The target is the flagellar protein FlgN from Sphingomonas.

Target sequence: MDDVADLQAQIVALRLAVEGVWLSVLSSDPNAVQQAERLGEANVASLDQLDASTPQARAARDAVVLHTRSLWGSIAWQLQHGPAKG

Starting minibinder sequence: DFEFLKQYGLSPEKEQQLIAFIQEFNQANDDIIKAYEITGEEDIARNLMTALKIGLKQAAEGLGELTPEEVDEIVDYADGKAQKKFEKAAQ

Here is the predicted structure of the unmutated complex.
């Protein structure tokens, strides 16, 4: 497996694992969807701290923001539709 | 090595959740360093590592059983180890 394919496989594994831990943390919260939305917004707001002084740094920040929103959207959707409950 | 987490008195469930977050944090930083060794893009790598630190801090805060000082101590310990690996790769 080449280095790019290996990194892509690692990204999938990490995404699934992080989603799973957050679903476990939030599953007992009666307001889990609202809490996931608040955590996602807070995380994105905190990313304003990332360096944007070069085009490369700005591109990295923007990519992190995009994928952070996607991650928290997935977490909120799963809490709302119940796949964590099985 | 997660023995240092015993000092914080977390419930077993929260301790396991925190261990899982730190393990993912370590793996993600190792991947960033590997990508840096291929690309040489230091500004990107540093930004991504900072984003991971922010994420780990949020995760530790979200458990609800740690003080802000305990959160910072755990996050700084984990990030410090990742930074040492990165500095070695950047030489």
């Amino acid at each position: 497996m080449d280095d790019v394919a290996d990194l892509q496989a690692q990204i999938v594994a990490l995404r699934l694992a992080v989603e799973g831990v957050w679903l476990s943390v939030l599953s007992s919260d009666p307001n889990a969807v609202q809490q996931a939305e608040r955590l996602g917004e807070a995380n994105v707001a905190s990313l304003d701290q990332l360096d944007a002084s070069t085009p490369q740094a700005r591109a990295a920040r923007d990519a992190v923001v995009l994928h952070t929103r996607s991650l928290w959207g997935s977490i909120a959707w799963q809490l709302q539709h119940g796949p964590a409950k099985g | 090595d997660f023995e240092f987490l015993k000092q914080y008195g977390l419930s077993p469930e929260k301790e396991q959740q925190l261990i899982a977050f730190i393990q993912e944090f370590n793996q993600a930083n190792d991947d960033i360093i590997k990508a840096y060794e291929i690309t040489g893009e230091e500004d990107i790598a540093r930004n991504l590592m900072t984003a991971l630190k922010i994420g780990l801090k949020q995760a530790a805060e979200g458990l609800g059983e740690l003080t802000p000082e305990e959160v910072d101590e755990i996050v700084d310990y984990a990030d410090g180890k990742a930074q040492k690996k990165f500095e070695k790769a950047a030489q």

All structures and binding outcomes here are computed, not measured.

Q: The binder's E24, on helix 2, lies against target L14, A17 and V18. What does E24L do?

A: The modelled interaction gets much stronger, and this variant becomes the reference, the design that later mutations are made on and compared with until another surpasses it. L24 touches the same residues. All are nonpolar, so leucine probably suits them better than a carboxylate, which is costly to withdraw from water.

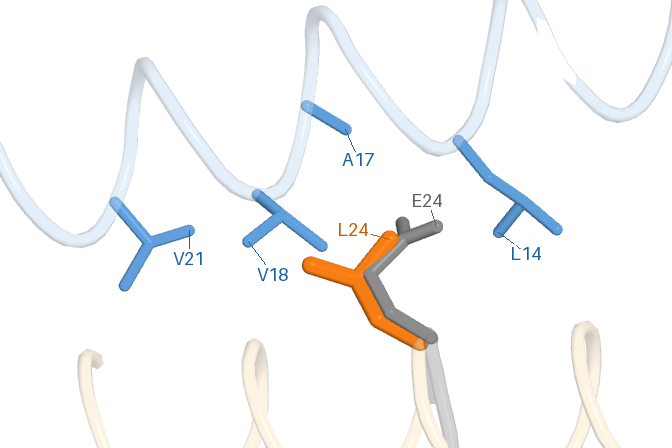
E24L beside target L14, A17, V18 and V21, with the old side chain gray, the new one orange and target residues blue. Only one of the repeated predictions is pictured each time, with dashes for its possible hydrogen bonds; the text goes by what most predictions agree on, which may be fewer bonds.

Q: Binder A35 grazes target L7, while Q58, on helix 3, contacts target L39 and N43 and hydrogen-bonds to the L39 backbone. How does A35L+Q58L fare?

A: It strengthens the modelled interaction and becomes the reference. L35 rests on target L7, and L58 gives up the hydrogen bond but touches target L39, N43 and W72. Added nonpolar contact is the likely reason, though either leucine could be responsible.

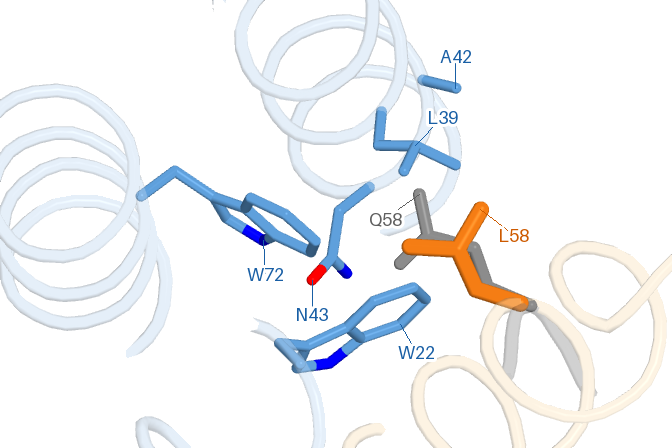
Q58L among target W22, L39, A42, N43 and W72.

Q: Binder L24 covers target L14, A17 and V18, and I54 meets target S46, L47 and Q49. What follows from L24E+I54F?

A: A much weaker modelled interaction, so the reference stays. E24 keeps the same neighbours, while F54 loses target L47. Returning a charge to the nonpolar patch undoes the first step and could explain the drop, leaving the effect of F54 uncertain.

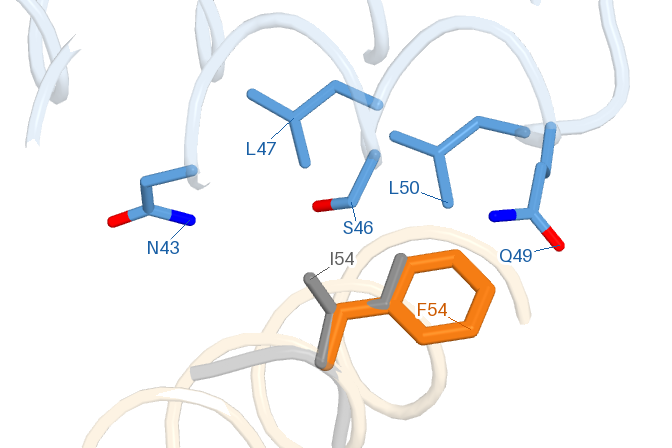
I54F with target N43, S46, L47, Q49 and L50.

Q: Binder A28 only brushes target L14. What if it changes along with I54, the neighbour of target S46, L47 and Q49, in A28E+I54F?

A: The modelled interaction weakens greatly, and neither mutation is kept. No reliable arrangement of the complex emerges, so contacts cannot explain the result. Glutamate may fit poorly beside target L14, but the phenylalanine could also contribute.

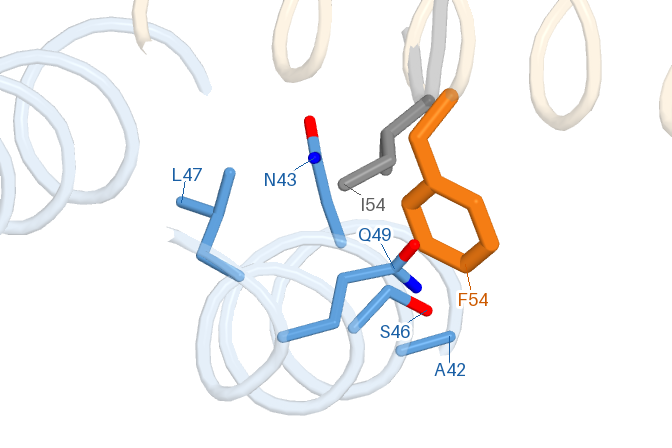
I54F laid onto the reference's pose, near target A42, N43, S46, L47 and Q49.

Q: Binder A20 sits against target V21, and A28 is just within reach of target L14. What does A20F+A28W bring?

A: This step leaves the modelled interaction far weaker and is set aside. The binder again cannot be placed with confidence. Large rings may not fit where alanines sat, although there are no dependable contacts to confirm this.

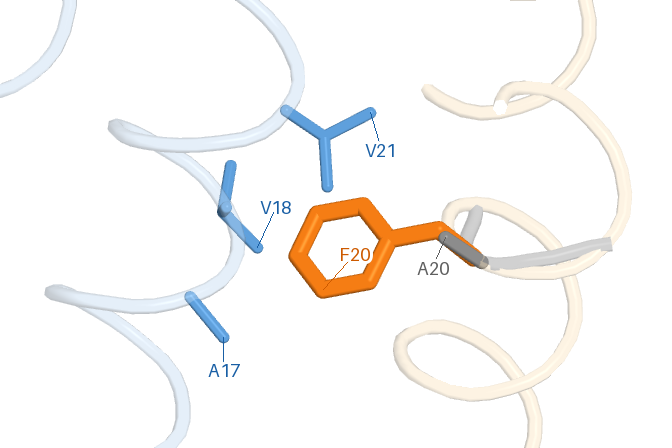
A20F laid onto the reference's pose, near target A17, V18 and V21.

Q: Binder A51 touches target L50, and A59 touches target W22. What happens with A51V+A59G?

A: The modelled interaction is about the same, and the reference stands. V51 adds target L47 and V64, while G59 nearly loses W22. A gain and a loss may cancel, or neither may matter much.

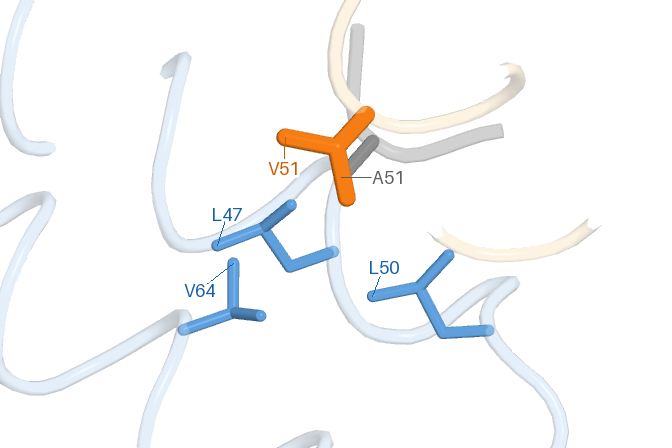
A51V beside target L47, L50 and V64.

Q: Binder D31 lies against target L7 and Q10, whereas E41, in a loop, has no lasting target contact. What about D31Q+E41S?

A: Little changes in the modelled interaction, so the pair is not carried forward. Q31 hydrogen-bonds to target Q10 but loses the earlier packing, possibly an even trade. S41 still has no steady partner.

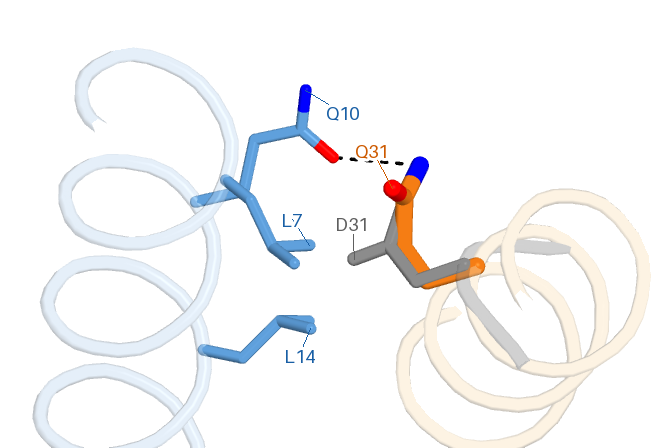
D31Q with target L7, Q10 and L14.

Q: Binder Q17 hydrogen-bonds to target S24 and touches V25, while I54 contacts target S46, L47 and Q49. Where does Q17P+I54L lead?

A: To a roughly unchanged modelled interaction and the same reference. P17 keeps target V25 without the hydrogen bond, and L54 keeps the partners of isoleucine. This suggests that the bond is dispensable and leucine an adequate substitute, though contacts also shift elsewhere.

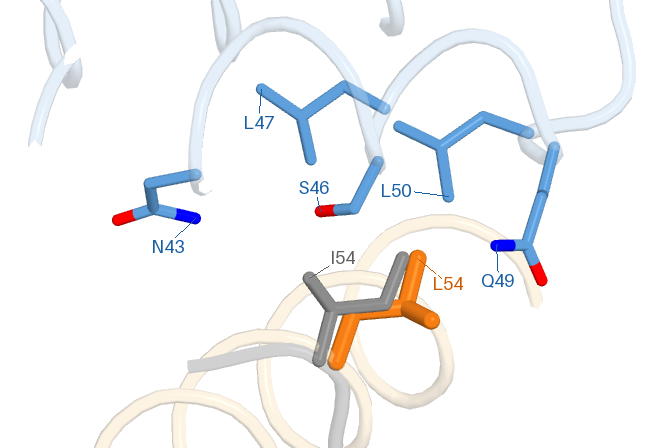
I54L among target N43, S46, L47, Q49 and L50.

Q: Binder K14 skims target V25, and F21 nestles against target V21, W22 and V25. What is the effect of K14V+F21I?

A: The modelled interaction gets much weaker, and both mutations are dropped. V14 has no steady target contact, and I21 reaches only target V21. Binder Q17 also loses its hydrogen bond and A20 its packing. Isoleucine probably cannot span the surface the ring covered, but K14V may share the blame.

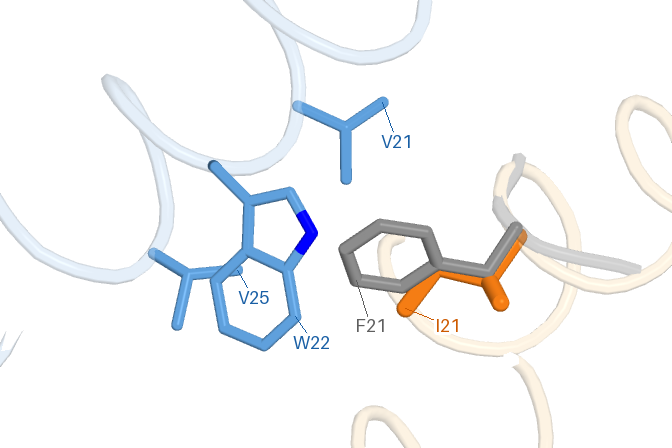
F21I beside target V21, W22 and V25.

Q: Binder L35 rests on target L7, and L58 on target L39, N43 and W72. How does L35A+L58N compare?

A: Its modelled interaction is weaker, so the leucines stay. A35 hardly reaches target L7, and N58 retains only N43. This mirrors the second step and suggests that nonpolar bulk helps at one or both positions.

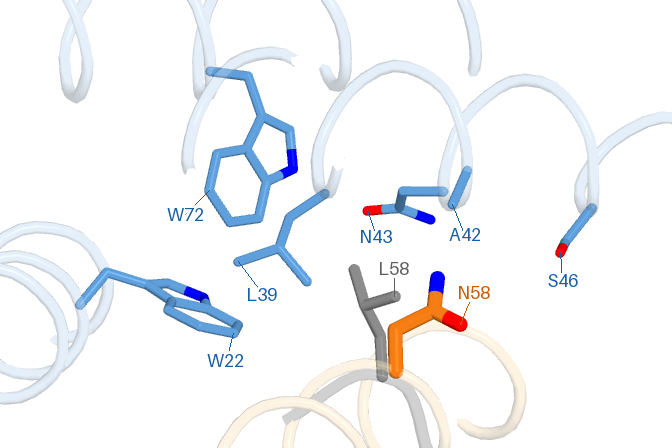
L58N with target W22, L39, A42, N43, S46 and W72.

Q: With binder A28 grazing target L14, and L58 contacting target L39, N43 and W72, what does A28V+L58S do?

A: It sharply weakens the modelled interaction and is not kept. V28 now packs against target L14, but S58 makes only glancing contact with target W22 and N43. Losing the leucine's packing is a plausible cause, although every variant that enlarges binder A28 has also fared badly.

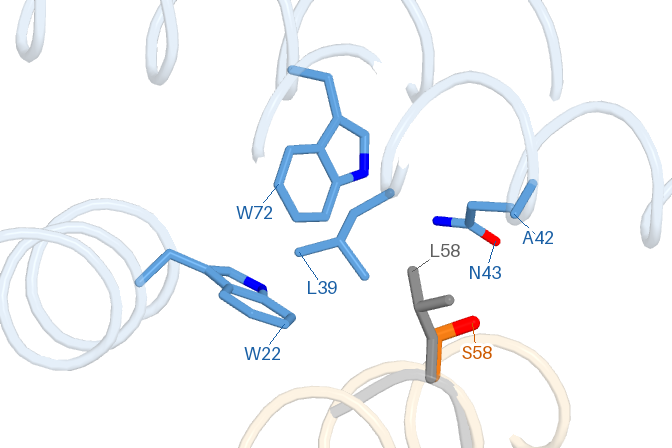
L58S among target W22, L39, A42, N43 and W72.

Q: On helix 3, binder I44 touches target A60, and binder T50 touches target L50. What comes of I44V+T50L?

A: A stronger modelled interaction and a new reference. V44 meets target Q56 and A60, and the binder's new L50 meets target Q49 and L50. Elsewhere, binder D43 gains a hydrogen bond to target T54, and binder A51 reaches target V64. The helix may sit more snugly, but neither mutation can be credited alone.

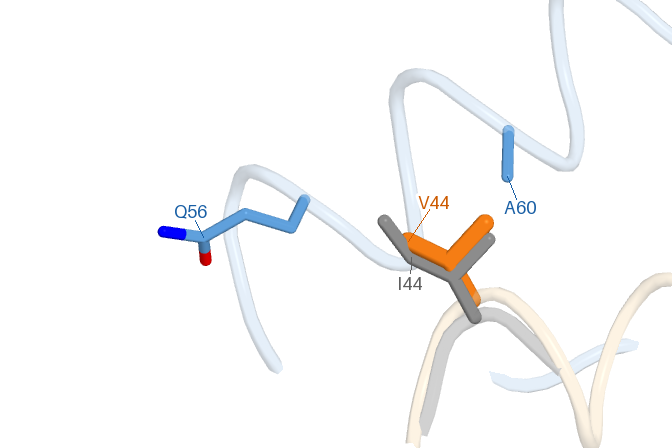
I44V beside target Q56 and A60.

Q: Binder K14 makes only faint contact with target V25. What does K14W do by itself?

A: The modelled interaction weakens, so lysine remains. W14 finds no steady partner on the target, while binder L63 gains contact with V25. These contacts do not explain the loss.

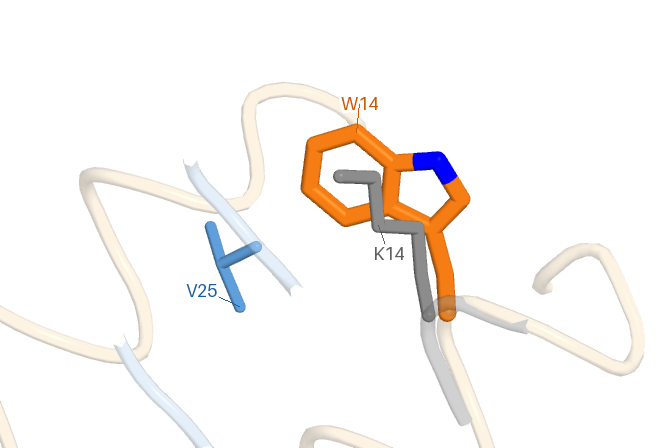
K14W near target V25.

Q: Binder F21 covers target V21, W22 and V25, and D31 meets target L7 and Q10. How does F21W+D31N turn out?

A: The pair gives a weaker modelled interaction and is left behind. W21 gains target V18 but loses V25, and N31 keeps only L7. Binder Q17, A20 and A59 lose their contacts with target S24, V21 and W22, respectively. The larger ring may displace its neighbours, though D31N could also play a part.

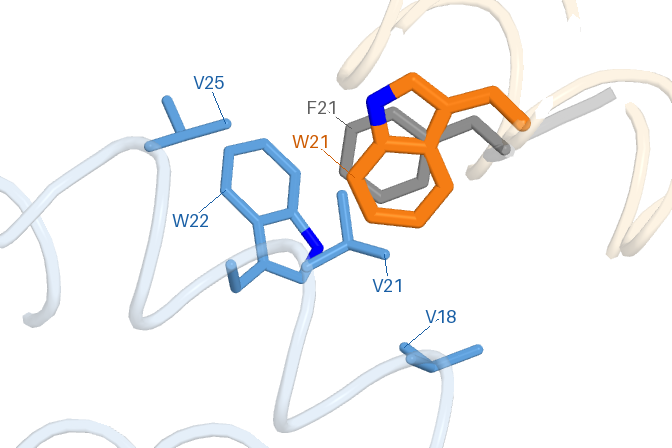
F21W with target V18, V21, W22 and V25.

Q: Binder D31 contacts target L7 and Q10, and G62 scarcely reaches target V25. What happens with D31V+G62A?

A: The modelled interaction gets stronger, making this the reference. V31 keeps target L7 and Q10, A62 settles against target W22, and binder K34 gains contact with L7. Valine probably suits that leucine better than aspartate does, while alanine adds a methyl group and generally stabilizes a helix relative to glycine. Either could account for the gain.

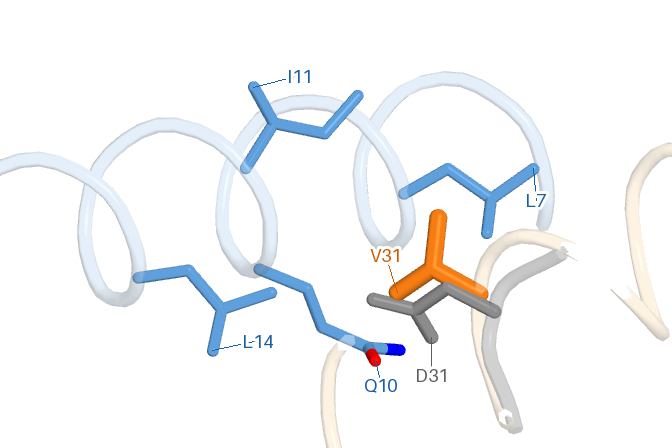
D31V beside target L7, Q10, I11 and L14.

Q: Binder L24 lies on target L14, A17 and V18, and A59 on target W22. What results from L24A+A59F?

A: The modelled interaction holds about level, and the reference is retained. A24 only brushes target L14 and V18, while F59 spreads across target V21, W22 and V25. The ring may make up for the lost leucine packing. Alternatively, much of the first step's benefit may come simply from removing glutamate.

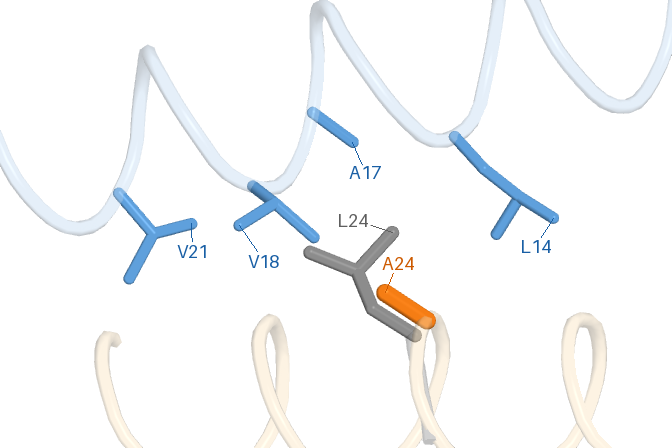
L24A with target L14, A17, V18 and V21.

The best design overall carries E24L+D31V+A35L+I44V+T50L+Q58L+G62A. Its modelled interaction is much stronger than that of the start, and its interface is predicted with confidence.

Final sequence: DFEFLKQYGLSPEKEQQLIAFIQLFNQANDVIIKLYEITGEEDVARNLMLALKIGLKLAAEALGELTPEEVDEIVDYADGKAQKKFEKAAQ

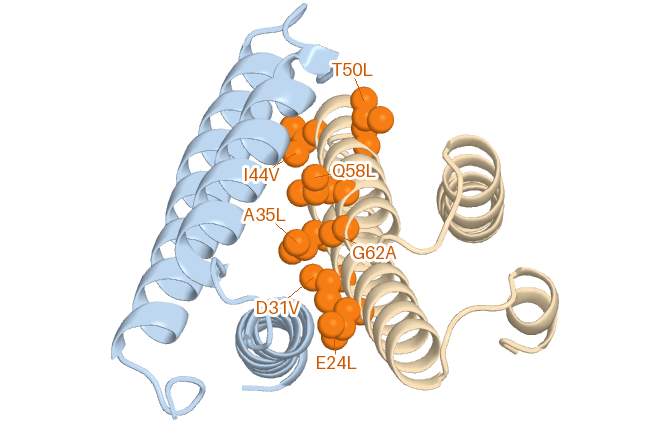
The final complex, with the target pale blue, the binder pale orange and side chains that differ from the start as orange spheres.

The predictions favor a largely nonpolar face across binder helices 2 and 3. On helix 2, the clearest preference is leucine over glutamate at position 24, facing target L14, A17 and V18. Paired mutations give less direct support for phenylalanine at 21, against target V21, W22 and V25, and for aliphatic side chains at 31 and 35, beside target L7.

On helix 3, the favored design has leucine at 58, against target W22, L39 and N43, and alanine at 62, against W22. Aliphatic residues at binder positions 44, 50 and 54 line the target from S46 to A60, while binder D43 and N47 supply hydrogen bonds.

The predictions argue against glutamate at binder position 24 and tryptophan at 14. With less certainty, since these mutations come in pairs, they also discourage short polar residues at 58, isoleucine or tryptophan at 21, phenylalanine at 20 or 54, and side chains larger than alanine at 28.